The target is a helix-turn-helix domain protein from Kutzneria.

Target sequence: MHESRDTESATFGALADPSRRAVLRLLSEHPELTASQIAAGFHHIGRTAVSTHLRILREAGLVQERRQGRFRLYSLRTRPVEEAVTVLSRLVTTHRHQPHHRVEQPIRLTGG

Starting minibinder sequence: MEELIKEIEKGIEELEKINSETAEIVRTLSIIFMYPYRKYGKYSERIERILKLLKEIFKELIEELQQ

All structures and effects on binding described here come from computation, not experiment.

## Variant 1: R46L, E63D, Q67Y

Might a variant with R46L, E63D and Q67Y be expected to bind more poorly than the starting design? Yes, poorer binding is expected, so the starting design remains the current lead.

Leucine cannot keep the salt bridge between binder Arg46 and target Glu82, while binder Glu63 and Gln67 have no lasting contacts to lose. The bridge is a plausible cause, but the replacements come together and the variant cannot be placed reliably on the target.

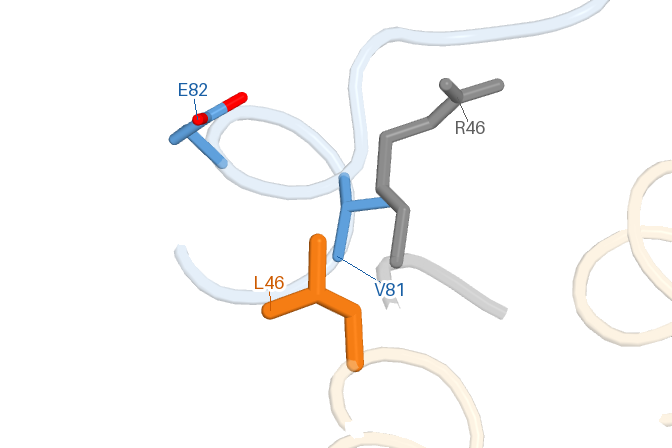
R46L beside target Val81 and Glu82, with the old side chain gray, the new one orange and target residues blue. Dashes in these pictures mark polar contacts in a single prediction; the description keeps to bonds found in a majority of the models.

## Variant 2: E60V

Does predicted binding survive E60V intact? Yes, it is about the same, and the current lead stays.

Binder Glu60 rests against target Val92. Valine keeps that contact and also meets target Arg96, while binder Glu24 loses touch with target Arg21. The charge at position 60 appears dispensable.

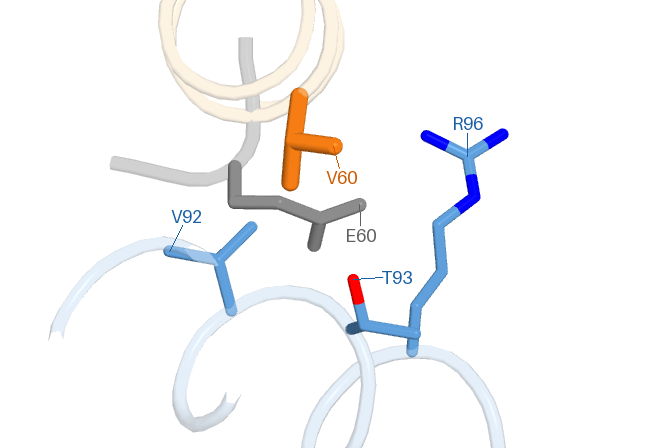
E60V with target Val92, Thr93 and Arg96.

## Variant 3: I32H

Would I32H be a gain or a loss for binding? A large predicted loss, and it is dropped.

Binder Ile32 nestles against target Leu24 and Leu76. With histidine, no dependable binding arrangement emerges, probably because a polar ring suits this hydrophobic patch poorly.

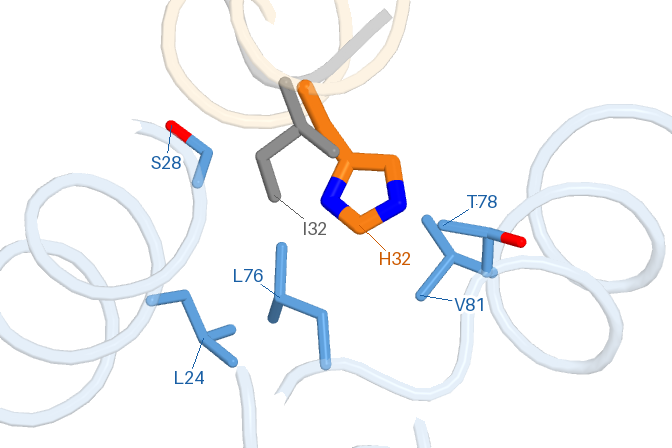
I32H overlaid on the earlier design's pose, among target Leu24, Ser28, Leu76, Thr78 and Val81.

## Variant 4: E24D

Might the E24D variant be expected to bind more poorly? No; it is predicted to bind better and becomes the current lead.

Glu24, in the binder's second helix, simply lies against target Arg21. Aspartate keeps that contact and forms salt bridges with target Arg21 and Arg25. The charge is unchanged, so the shorter side chain seems to position it better. Binder Ile32 also gains contact with target Val81.

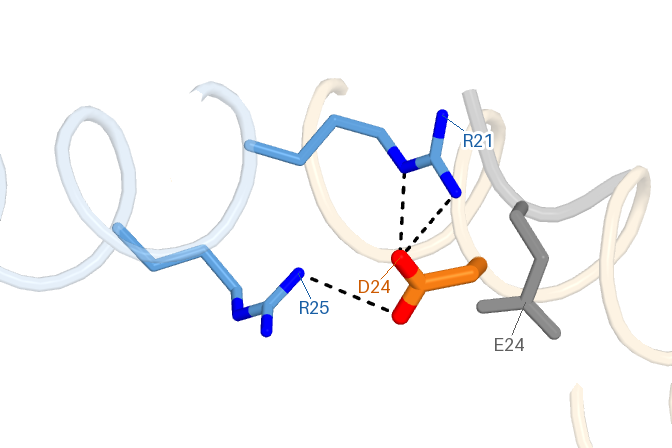
E24D with target Arg21 and Arg25.

## Variant 5: L61V

Does binding survive L61V intact? Yes, essentially intact in the prediction, and the current lead keeps leucine.

Binder Leu61 only grazes target Val92, and the shorter valine makes no consistent contact. There is apparently little to lose here.

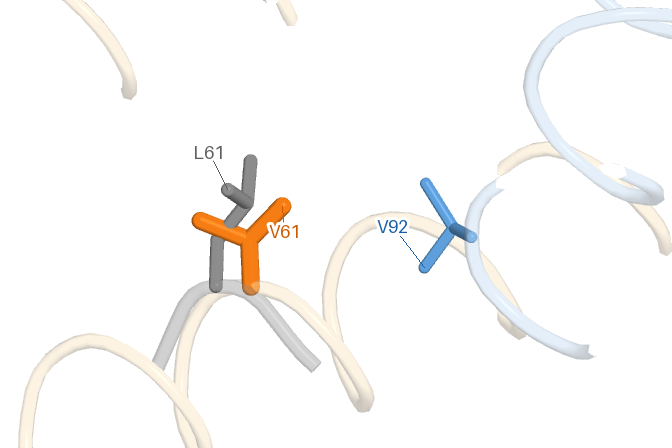
L61V near target Val92.

## Variant 6: I32M

Would I32M be a gain or a loss for predicted binding? Neither one, so isoleucine stays.

In the current lead, Ile32 touches target Leu76 and Val81; methionine touches Leu76 and Leu24. Set beside the histidine result, this suggests that hydrophobic character matters more here than exact shape.

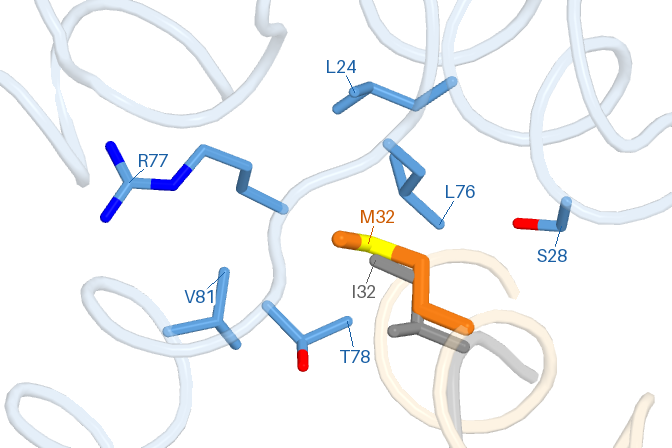
I32M among target residues including Leu24, Leu76 and Val81.

## Variant 7: L53F, L54Q, E60R

Might L53F, L54Q and E60R together be expected to weaken binding? Yes, poorer binding is expected, and none is kept.

All sit in the binder's third helix. Position 53 trades target Ser89 for Leu88, position 54 trades target Val85 for Leu88, and position 60 loses both target Val92 and a salt bridge to target Arg96. The binder moves, breaking its Thr28 hydrogen bond to target Arg25. Polar glutamine on a hydrophobic surface or the charge reversal could contribute, but the effects cannot be separated.

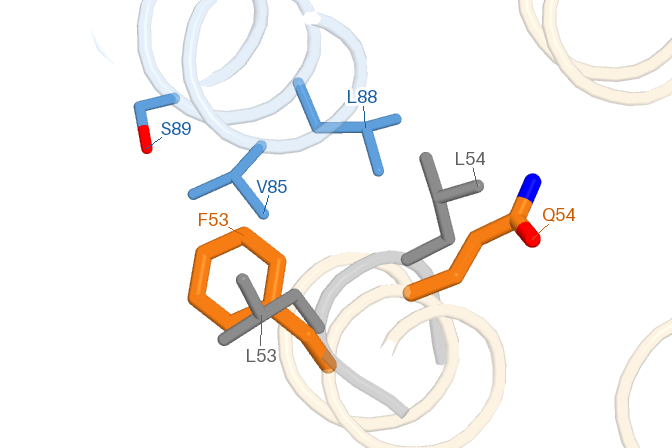
L53F and L54Q with target Val85, Leu88 and Ser89, the old binder overlaid on the new pose.

## Variant 8: L29M

Does binding survive L29M intact? Yes, and it is predicted to improve. L29M joins E24D in the current lead.

Leu29, in the binder's second helix, contacts target Val85. Methionine holds that contact and extends to target Leu15 and Val81, while binder Ile32 picks up target Thr78. A longer, flexible side chain likely fills this hydrophobic space more completely.

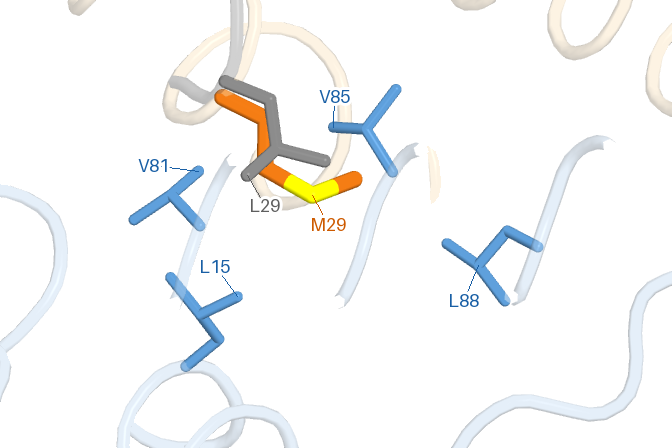
L29M among target Leu15, Val81, Val85 and Leu88.

## Variant 9: L54F

Would L54F be a gain or a loss for binding? A computed loss, so leucine stays.

Either side chain touches target Val85, but with phenylalanine the binder settles differently: its Met29 leaves target Val85 and its Ile32 leaves target Leu76. The bulkier ring may disturb the fit of the neighbouring helix.

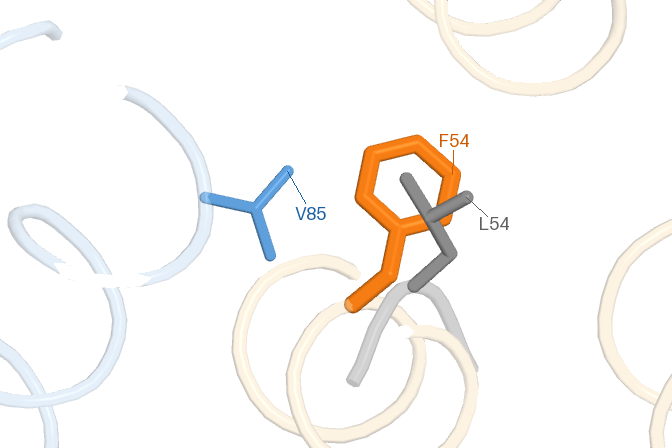
L54F beside target Val85.

## Variant 10: P36R

Might the P36R variant be expected to bind more poorly? No; similar binding is expected, and the current lead is unchanged.

Binder Pro36 has no regular partner on the target, whereas arginine reaches target Thr78 and forms a salt bridge with target Glu82. Other contacts come and go, with binder Phe33 losing target Thr78 and binder Tyr35 losing target Glu29. Such losses may cancel the gains.

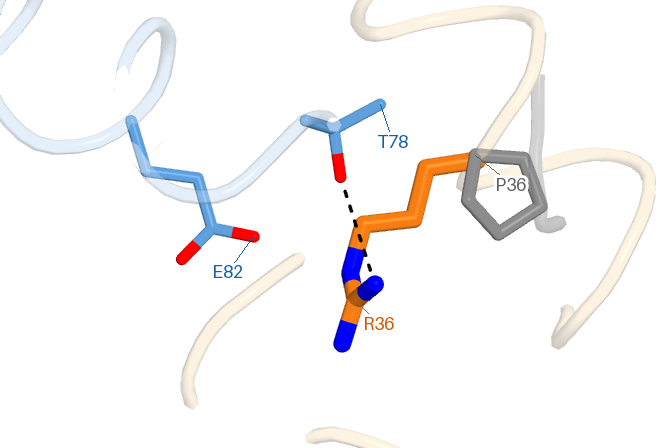
P36R with target Thr78 and Glu82, the old binder overlaid on the new pose.

## Variant 11: D24K

Does binding survive D24K intact? No, it is predicted to weaken, and aspartate stays.

Lysine gives up the salt bridges to target Arg21 and Arg25 and brings a positive charge close to Arg21. Binder Thr28 also loses its hydrogen bond to target Arg25. Exchanging attraction for repulsion is the likely cost.

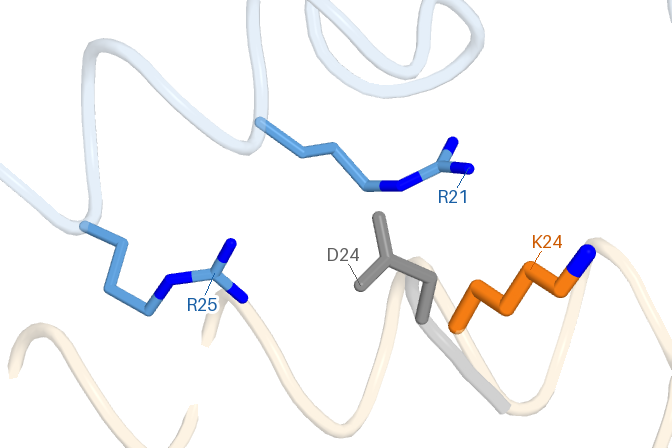
D24K with target Arg21 and Arg25.

## Variant 12: M29F

Would M29F be a gain or a loss for binding? A large modelled loss, so methionine stays.

Phenylalanine still touches target Leu15, Val81 and Val85 and adds Ala84, so its own contacts do not explain the result. However, binder Ile32 and Phe33 lose target Thr78, and binder Leu53 loses target Val85. Perhaps the rigid ring fits only at its neighbours' expense.

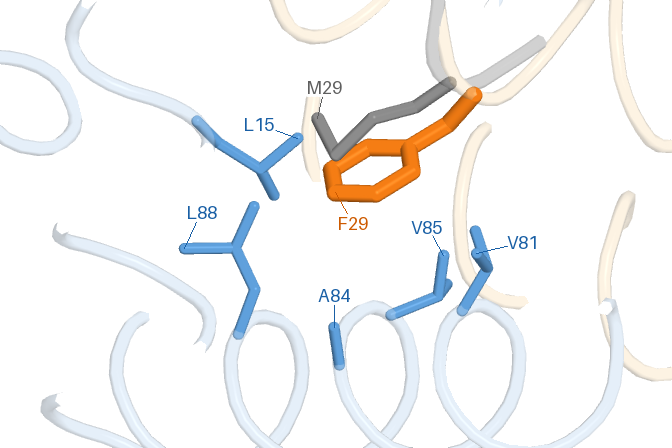
M29F among target Leu15, Val81, Ala84, Val85 and Leu88.

## Variant 13: D24W, R27S, Y35N

Might a variant with D24W, R27S and Y35N be expected to bind more poorly? No; better binding is predicted, and all three enter the current lead.

Binder Trp24 forfeits the salt bridges but lies against target Arg21, a pairing that often suits aromatic rings. R27S removes a positive charge near target Arg25. Binder Tyr35 touches target Ser28 and Glu29; asparagine keeps only Ser28 but hydrogen-bonds to it, and binder Lys39 now meets Glu29. Any of these could help, and none can be credited alone.

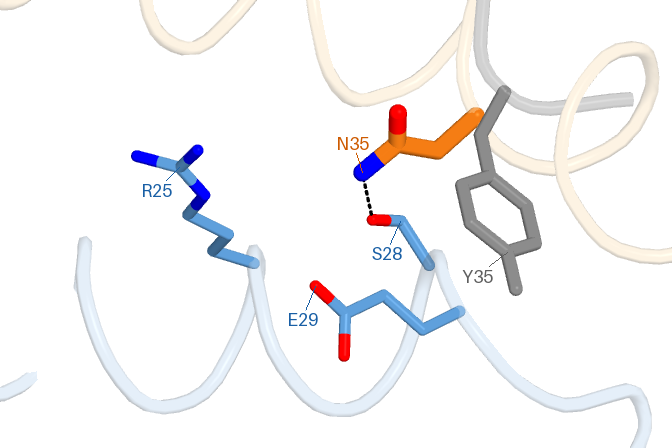
Y35N with target Arg25, Ser28 and Glu29.

## Variant 14: K39L, Y40A, E60I

Does binding survive K39L, Y40A and E60I intact? No, predicted binding weakens greatly, and the current lead stays.

Binder Lys39 touches target Glu29, and binder Tyr40 covers target Glu29, His30 and Pro31. Their replacements keep none of this, and the hydrogen bond from binder Asn35 to target Ser28 disappears. Binder Ile60 meets target Val92 and Arg96, as the tolerated valine does in variant 2, so suspicion falls on positions 39 and 40, without proof.

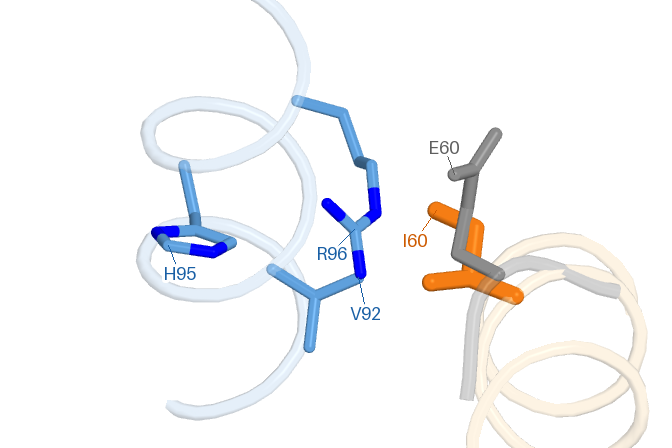
E60I with target Val92, His95 and Arg96.

## Variant 15: T28Q, Y40Q, I57L

Would T28Q, Y40Q and I57L together be a gain or a loss for binding? A large predicted loss, and all are discarded.

Binder Gln28 hydrogen-bonds to target Arg25 but lacks threonine's contacts with target Leu15 and Arg21. Binder Gln40 adds hydrogen bonds to the backbone of target Ser28 and His30, and binder Leu57 adds target Val92. Yet the binder repositions, and its Met29 leaves target Val81 and Val85. The new hydrogen bonds seemingly fail to repay the lost hydrophobic contact, though the responsible replacement is unknown.

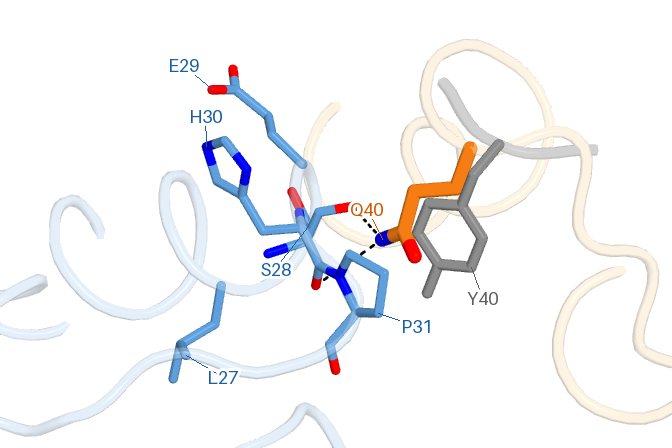
Y40Q with target Leu27, Ser28, Glu29, His30 and Pro31.

## Variant 16: W24E, M29L, N35Y

Might W24E, M29L and N35Y together be expected to weaken binding? Yes, much poorer binding is expected, and the current lead stands.

These restore three starting residues, and the binder's placement changes. Its Glu24 forms a salt bridge with target Arg21, and its Tyr35 hydrogen-bonds to the backbone of target Glu29 instead of to Ser28. But binder Leu29 lacks methionine's reach to target Phe12, Leu15 and Leu88, and binder Lys39 and Tyr40 lose target Glu29. Losing methionine plausibly contributes, given variant 8, and Ser27 alone appears insufficient to preserve the predicted gains.

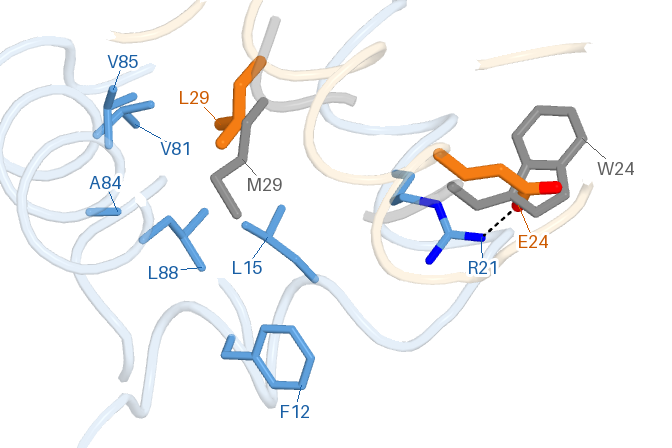
M29L and W24E with target residues including Phe12, Leu15, Arg21, Val81, Val85 and Leu88.

## What the predictions favor

The best design overall is variant 13, which differs from the start by E24W, R27S, L29M and Y35N. It is predicted to bind far better, with a confidently modelled interface.

Final sequence: MEELIKEIEKGIEELEKINSETAWIVSTMSIIFMNPYRKYGKYSERIERILKLLKEIFKELIEELQQ

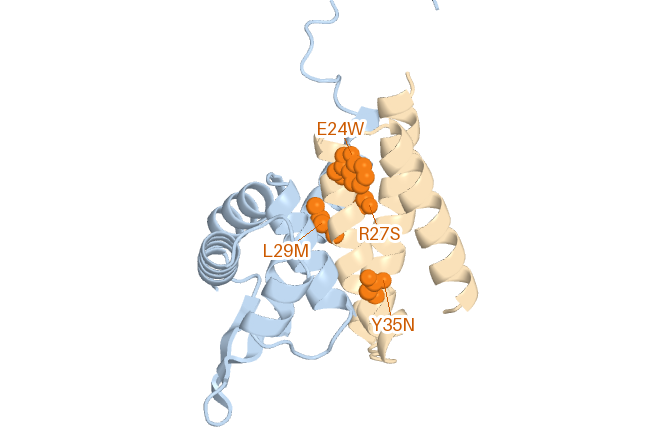
The whole final complex, with the target pale blue, the binder pale orange and the side chains from E24W, R27S, L29M and Y35N as orange spheres.

The predictions favor a closely fitted hydrophobic centre. Binder position 29 does best with flexible methionine, which spans target Phe12, Leu15, Val81, Val85 and Leu88. Position 32 accepts isoleucine or methionine against target Leu24 and Leu76, and position 54 favors leucine against target Val85. Binder Ile25, Thr28, Phe33, Ile50, Leu53 and Ile57 complete this surface, though none is tested alone.

Near target Arg21 and Arg25, the predictions favor aspartate at binder position 24, or tryptophan when accompanied by Ser27 and Asn35. Binder Lys39 and Tyr40 appear worth keeping beside target Glu29 and the following loop, although that evidence comes from combined replacements. Binder positions 36, 60 and 61 each tolerate the single replacement tried.

The predictions disfavor lysine at binder position 24, histidine at 32, phenylalanine at 29 or 54, and extra contacts gained at the cost of unseating the hydrophobic centre.